# Minibinder mutations at the surface of a bacterial response regulator

A methionine, set among aspartates and hydrophobic side chains, marked the binding site on the target, a bacterial DNA-binding response regulator. The binder was a 66-residue minibinder that faced it with two helices.

Target sequence: MANILLIDDDEKLGSLLSDYFQQFELAVTHALSPSEAFKALDQSPFGLIVLDVMLPEMDGFDVCKKIRNTVSDYQSTPIIMLTARGEVTDRIVGLELGADDYLPKPFEPRELVARIHNILRRHSNPNNIATRPEKSNTNKRIRRLISTNIIVDLIKEQVQLDDHSIELTTMEFLLITLLMKNPNTAFSRDDIMNNLRGIDADLYSRAVDTLVSRLRHKLHDTQKVARFIKTVWGKGYSFIGEVDQC

Starting binder sequence: MSREEKIRYYKREIERFDRESKEALRELERLRDEGAPEEEKRRVMRRLIGAGIGYYRFMYKLKKAQ

The predicted pose of the binder on its target:
Amino acid sequence: MANILLIDDDEKLGSLLSDYFQQFELAVTHALSPSEAFKALDQSPFGLIVLDVMLPEMDGFDVCKKIRNTVSDYQSTPIIMLTARGEVTDRIVGLELGADDYLPKPFEPRELVARIHNILRRHSNPNNIATRPEKSNTNKRIRRLISTNIIVDLIKEQVQLDDHSIELTTMEFLLITLLMKNPNTAFSRDDIMNNLRGIDADLYSRAVDTLVSRLRHKLHDTQKVARFIKTVWGKGYSFIGEVDQC
Amino acid sequence: MSREEKIRYYKREIERFDRESKEALRELERLRDEGAPEEEKRRVMRRLIGAGIGYYRFMYKLKKAQ
């Protein structure tokens, strides 16, 4: 049973979601403030965080930023932001700060469960026997993607650059994996969103630019001449170079 | 500052941050279309993030004041 941390100052929301989530084997721990949330994160592991932007003490964007910038066991825990408006600017800010998805309020609890399940499924078994398309078509499991200075471990979901571990969010990991599995191939913003599936691809492809920018920063790929990820004008983004799959 | 003056101030700040976030987004789109350097896009992104943070910080203050 996955344990979900809900960070929202609405006292009733926790009980409502806890009751609904039981049928999906999701447990809810409800923190009414950032202080309560960080205490809970220090005491227990969580499979996913649901984070409202409107909070006492500090806003949810600051909480998301702090989670991603603190060396901890929860640094890469998936985050779904709950927003008060459906503005594309909020999605871009959340994604830039390291959120994996967003959901405007008011929302249907079923929609939140669907987004949680999509993220948890990808995090748990991106290339494993549980994926339907790969069950009948794959004769061997690829464990690693290797290109010069970058090693991606698909089983442990870990990335190394120049022998140093790089901490990626779930979405950043999925992005670099997608691009490296198909090197020198341009992916449109829509293609990227559709493949990542943690973000509604039909809403705003602009979030992809933010995700790419954040990944480039972590890979030290911010110079004029791209080291790993190039922009293919009019087409999208591509990984540069040869990738060994083993 | 009176409660009523605080509420008016919070509403003005919310409107200001809403405008700033939309302006920053348009600037990011322009910089992307021009192929601008990543550092220039990052500076505008920090502006967008700050506006988003400011917007919700004052939204919460307004909620508590009402």
């Amino acid at each position: 049973m996955a344990n979900i941390l809900l960070i929202d100052d609405d006292e009733k929301l926790g009980s409502l979601l806890s009751d609904y989530f039981q049928q999906f084997e999701l447990a809810v721990t409800h923190a009414l403030s950032p202080s309560e949330a960080f205490k809970a994160l220090d005491q227990s592991p969580f499979g996913l965080i649901v984070l409202d932007v409107m909070l006492p003490e500090m806003d949810g964007f600051d909480v998301c930023k702090k989670i991603r910038n603190t060396v901890s066991d929860y640094q890469s825990t998936p985050i779904i932001m709950l927003t008060a408006r459906g503005e594309v600017t909020d999605r871009i800010v959340g994604l830039e700060l390291g959120a994996d998805d967003y959901l405007p309020k008011p929302f249907e609890p079923r929609e939140l469960v669907a987004r949680i399940h999509n993220i948890l499924r990808r995090h748990s078994n991106p290339n494993n026997i549980a994926t339907r398309p790969e069950k009948s078509n794959t004769n061997k499991r690829i464990r690693r993607l290797i290109s010069t200075n970058i090693i991606v471990d698909l089983i442990k979901e870990q990335v190394q650059l120049d022998d140093h571990s790089i901490e990626l969010t779930t979405m950043e990991f999925l992005l670099i994996t997608l691009l490296m599995k198909n090197p020198n191939t341009a992916f449109s913003r829509d293609d990227i969103m559709n493949n990542l599936r943690g973000i509604d691809a039909d809403l705003y492809s602009r979030a992809v630019d933010t995700l790419v920018s954040r990944l480039r920063h972590k890979l030290h790929d911010t110079q004029k001449v791209a080291r790993f990820i190039k922009t293919v004008w009019g087409k999208g983004y591509s990984f540069i170079g040869e990738v060994d799959q083993c | 500052m009176s409660r009523e003056e605080k509420i008016r101030y919070y509403k003005r700040e919310i409107e200001r941050f809403d405008r700033e976030s939309k302006e920053a987004l348009r600037e990011l789109e322009r910089l992307r279309d021009e192929g601008a350097p990543e550092e220039e896009k990052r500076r505008v992104m920090r502006r967008l993030i700050g506006a988003g943070i400011g917007y919700y910080r004052f939204m919460y203050k307004l909620k508590k004041a009402q």

All structures and outcomes described here were computed, and none was tested experimentally. Each mutant carried one binder mutation and was compared with the working design, meaning the best design up to that point.

## 1. Y60L

Binder Tyr60, on helix 2, hydrogen-bonded to target Asp9 and lay against Met54, Leu55 and Pro56. With leucine there, the mutant scored below the starting design. It could not be placed reliably on the target, so its contacts were unknown, but leucine may have covered this loop less well than a flat ring.

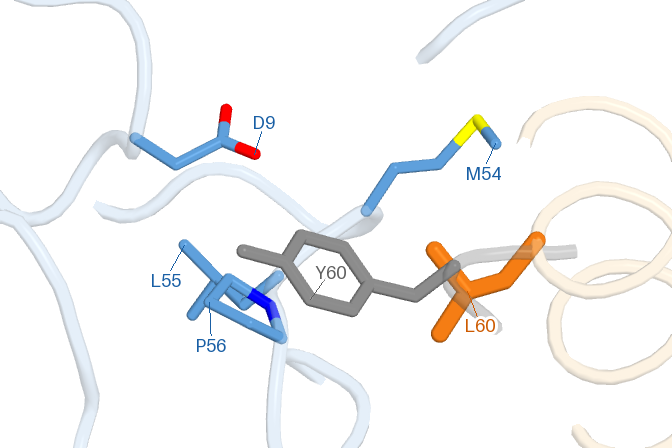
Y60L beside target Asp9, Met54, Leu55 and Pro56, with the old side chain in gray, the new one in orange and target residues in blue. Dashes in these pictures mark polar contacts in a single prediction; only those that persist from model to model count as bonds in the text.

## 2. S21A

On helix 1, binder Ser21 rested against target Thr89. Changing it to alanine strengthened predicted binding, and S21A entered the working design. Ala21 touched the same threonine, so the contacts did not explain the gain. Alanine's preference for helices, or the removal of a partly buried hydroxyl, may have helped.

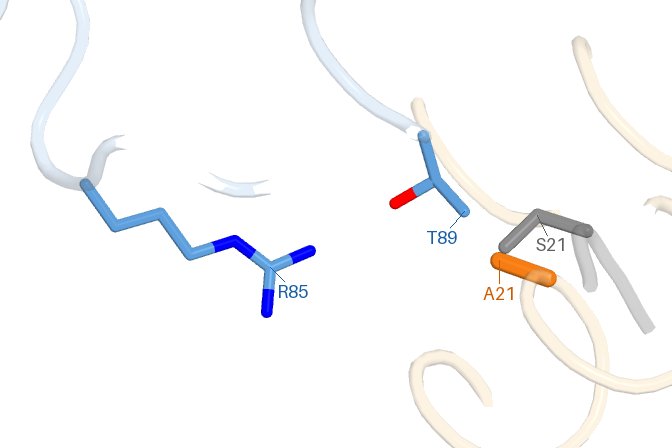
S21A with target Arg85 and Thr89.

## 3. K63R

Arginine replaced binder Lys63, which formed a salt bridge with target Asp9 and touched Met54 from the end of helix 2. The predicted effect was positive, and K63R was carried forward. Arg63 kept both contacts, while binder Tyr60 lost its hydrogen bond to Asp9 and its contact with Met54. The broad guanidinium group perhaps paired with the aspartate well enough to outweigh those losses.

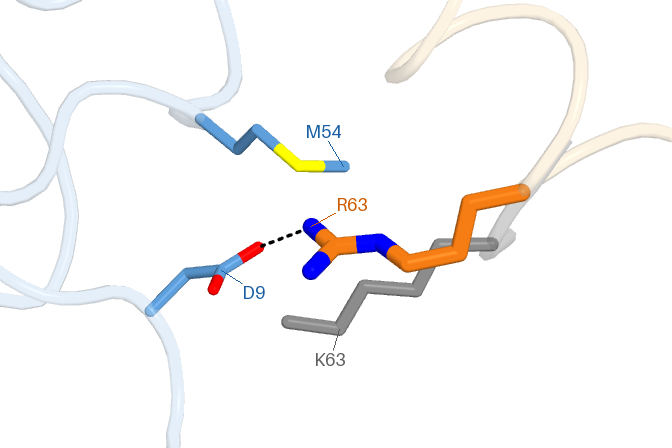
K63R with target Asp9 and Met54.

## 4. E29F

Binder Glu29, on helix 1, had no consistent contact with the target. The phenylalanine mutant scored far below the working design. Its ring reached target Asp202 and Leu203, and binder Met45 met target Arg206. However, binder Glu38 now lay near target Asp209, and binder Arg42 near target Arg206. Repulsion within these like-charged pairs may have cost more than the added packing returned.

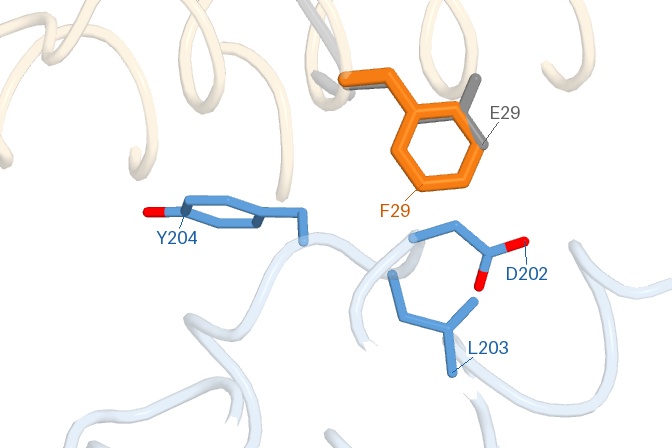
E29F near target Asp202, Leu203 and Tyr204, with the previous binder superimposed on the new pose.

## 5. D18S

Binder Asp18, on helix 1, made a salt bridge with target Arg85. Predicted binding was weaker with serine, which only grazed the arginine. Elsewhere, binder Glu38 gained a salt bridge to target Arg189 but also approached Asp209, and binder Met45 touched target Arg206. These changes apparently failed to make up for the lost charge pair.

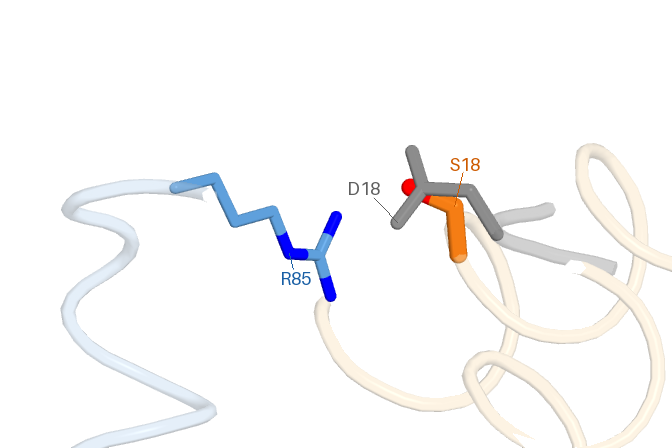
D18S with target Arg85.

## 6. L48F

From helix 2, binder Leu48 nestled against Thr89, Ile92 and Val93 on a target helix. Substituting phenylalanine had a strongly negative predicted effect. No reliable binding pose emerged, leaving the cause uncertain, though the rigid ring was plausibly too bulky for the space that leucine filled.

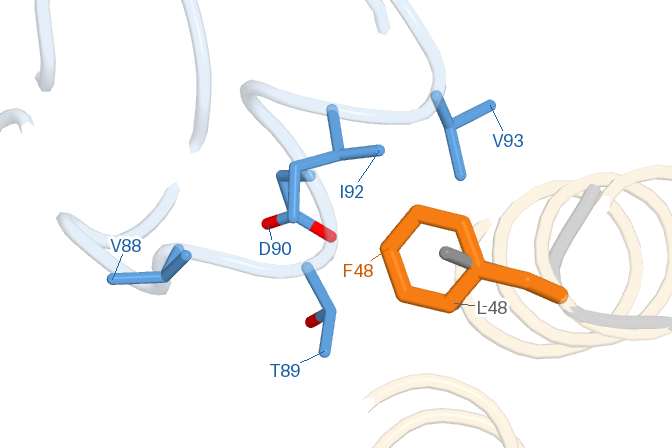
L48F superimposed on the earlier design's pose, with target Val88, Thr89, Asp90, Ile92 and Val93.

## 7. Y56F

Binder Tyr56, on helix 2, contacted target Val53, Met54, Phe61, Ala84 and Asp90, and hydrogen-bonded to that aspartate. Removing its hydroxyl weakened predicted binding. Phe56 retained most of the packing but lost the Ala84 contact and the hydrogen bond, which suggested that this largely hydrophobic pocket also needed a partner for its carboxylate.

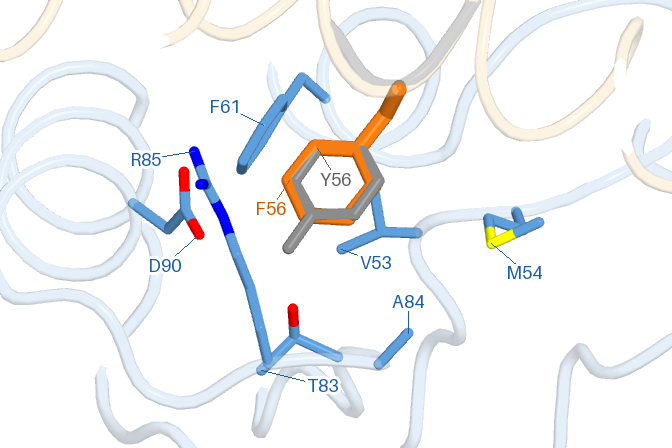
Y56F among target Val53, Met54, Phe61, Thr83, Ala84, Arg85 and Asp90, with the previous binder superimposed on the new pose.

## 8. R63W

Tryptophan took the place of binder Arg63, which paired with target Asp9 and leaned on Met54. Predicted binding became much weaker. Trp63 still touched the methionine but could not form the salt bridge. Since lysine and arginine both made that bridge, positive charge probably mattered more here than hydrophobic area.

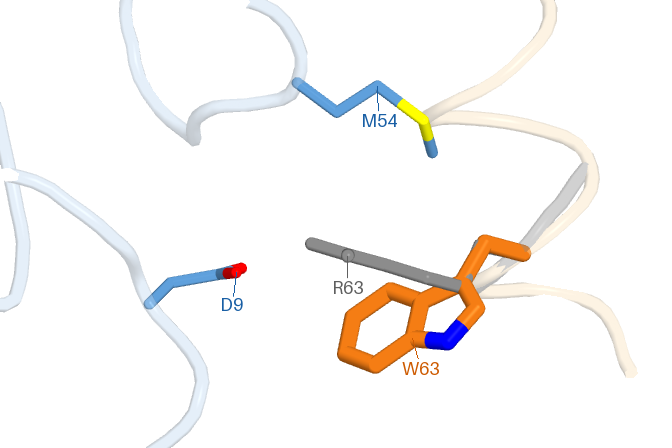
R63W with target Asp9 and Met54, the previous binder overlaid on the new pose.

## 9. E29L

Binder Glu29, still without a steady partner on the target, was changed to leucine. This mutant scored below the working design. Leu29 touched target Leu203, and binder Arg32 lay against target Asp202 and hydrogen-bonded to its backbone. As with phenylalanine, binder Glu38 came close to target Asp209, so both hydrophobic replacements may have gained contact at the price of charge repulsion.

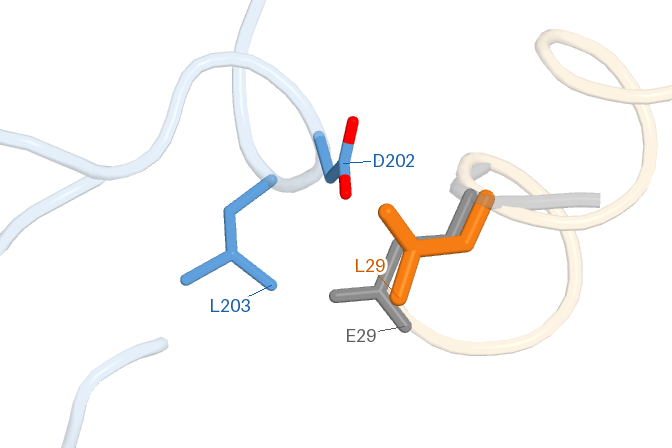
E29L with target Asp202 and Leu203, the previous binder overlaid on the new pose.

## 10. I53S

Binder Ile53, on helix 2, sat against target Asp59 and Phe61. The serine mutant scored above the working design and replaced it. Ser53 gave up the packing and formed a hydrogen bond to Asp59. A small hydroxyl-bearing side chain likely suited this acidic loop better than a branched hydrocarbon did.

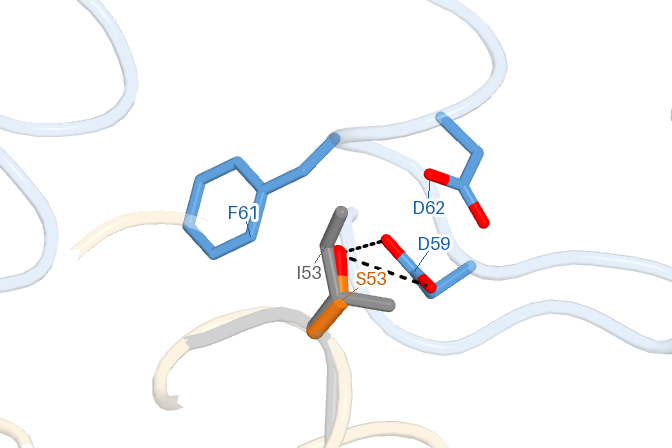
I53S near target Asp59, Phe61 and Asp62, with the previous binder superimposed on the new pose.

## 11. R57H

One turn further along helix 2, binder Arg57 lay along target Asp59 and formed salt bridges with both Asp59 and Asp62. The predicted effect of histidine was negative. His57 held no lasting contact with the target, presumably because it was shorter and mostly uncharged.

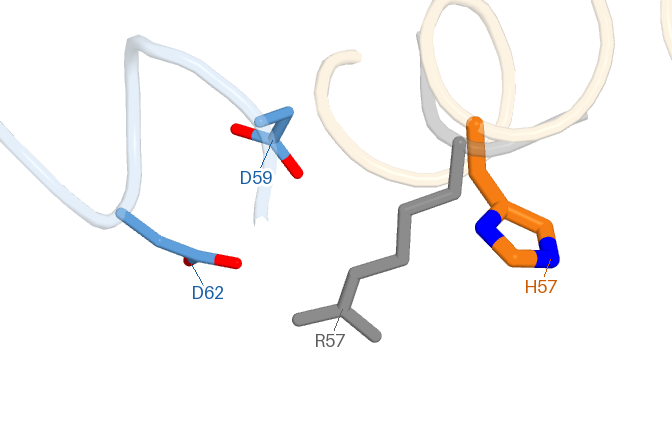
R57H with target Asp59 and Asp62.

## 12. Y56F

Y56F was tried again, now alongside Ser53. In this background, binder Tyr56 touched target Val53, Phe61 and Asp90 and still hydrogen-bonded to Asp90. Predicted binding was again weaker. Phe56 kept those neighbors and added target Met54, making the missing hydrogen bond the likeliest cause in both backgrounds.

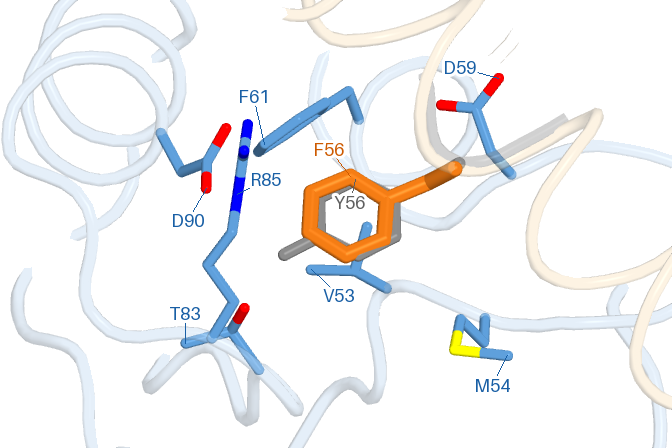
Y56F among target Val53, Met54, Asp59, Phe61, Thr83, Arg85 and Asp90.

## 13. R57E

Glutamate reversed the charge of binder Arg57, the salt-bridge partner of target Asp59 and Asp62. The mutant scored below the working design. Like histidine, Glu57 found no stable partner. The aspartates may have repelled it, but loss of the salt bridges could account for both results.

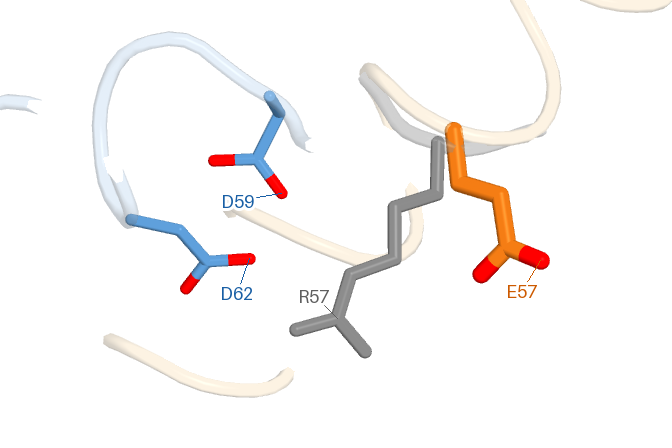
R57E with target Asp59 and Asp62.

## 14. Y55A

Binder Tyr55, on helix 2, rested on target Arg85. Trimming it to alanine left predicted binding about the same, and the working design kept tyrosine. Ala55 only brushed Arg85, while binder Met45 reached target Arg206 and binder Tyr56 gained a hydrogen bond to the backbone of target Ala84. Either the ring contributed little, it seemed, or the new contacts offset its loss.

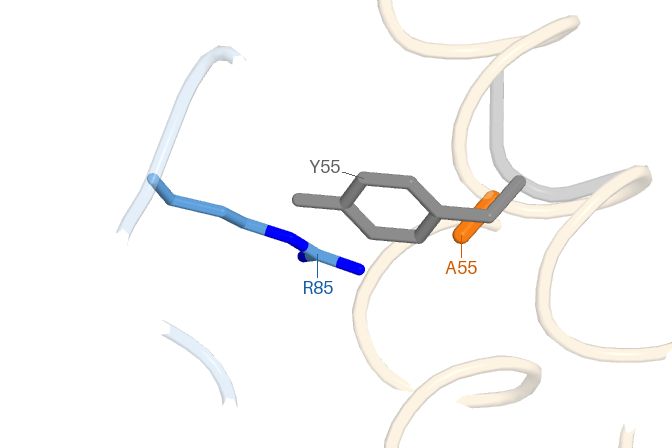
Y55A with target Arg85.

## 15. S53L

Binder Ser53, which hydrogen-bonded to target Asp59, was changed to leucine. The predicted effect was large and negative. Leu53 touched target Phe61 but lost the hydrogen bond. Both leucine and isoleucine thus fared worse than serine, suggesting that a polar partner for Asp59 was worth more than hydrophobic contact with Phe61.

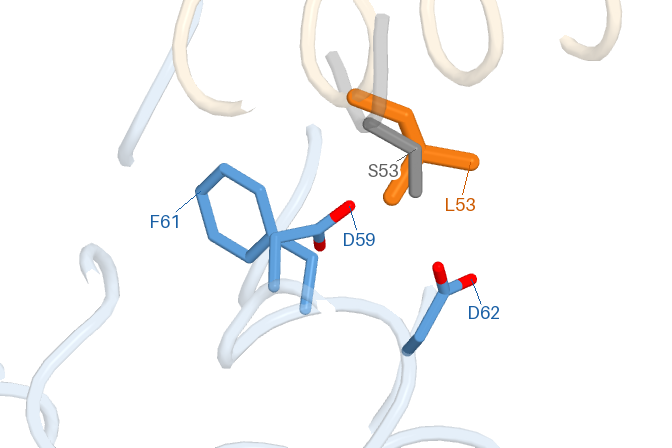
S53L with target Asp59, Phe61 and Asp62.

## The final design and the target's preferences

The best design overall combined S21A, I53S and K63R. It scored far above the starting design, and its interface was predicted with confidence.

Final binder sequence: MSREEKIRYYKREIERFDREAKEALRELERLRDEGAPEEEKRRVMRRLIGAGSGYYRFMYKLRKAQ

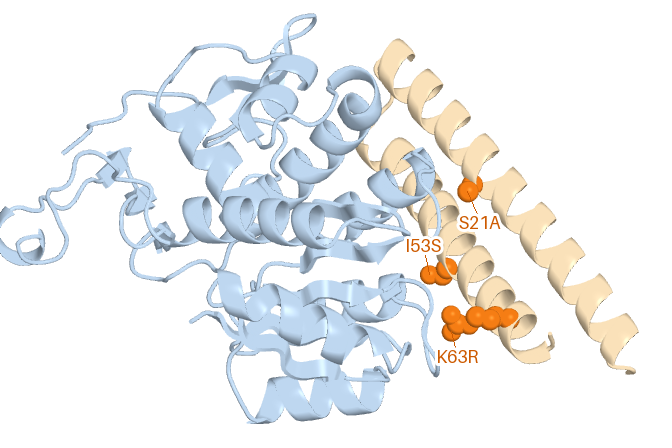
The final complex, with the target in pale blue, the binder in pale orange and the side chains changed by S21A, I53S and K63R as orange spheres.

The predictions favored a binder whose second helix supplied partners for the target's aspartates: arginine at 63 for Asp9, serine at 53 for Asp59, arginine at 57 for Asp59 and Asp62, and tyrosine at 56 for Asp90. On helix 1, they favored aspartate at 18 opposite target Arg85.

The preferred hydrophobic contacts were alanine at 21 against target Thr89, leucine at 48 against Thr89 and Val93, and a tyrosine ring at 60 over the Met54 loop. Binder Leu25, Met45 and Ile49 completed the packing against the target helix but were never varied, and Tyr55 appeared dispensable.

The predictions disfavored removing the salt bridges or the Tyr56 hydroxyl, and placing leucine at 60, phenylalanine at 48 or a bulky hydrophobic residue at 53. They also went against hydrophobic side chains at 29, where extra contact came with like charges facing each other across the interface.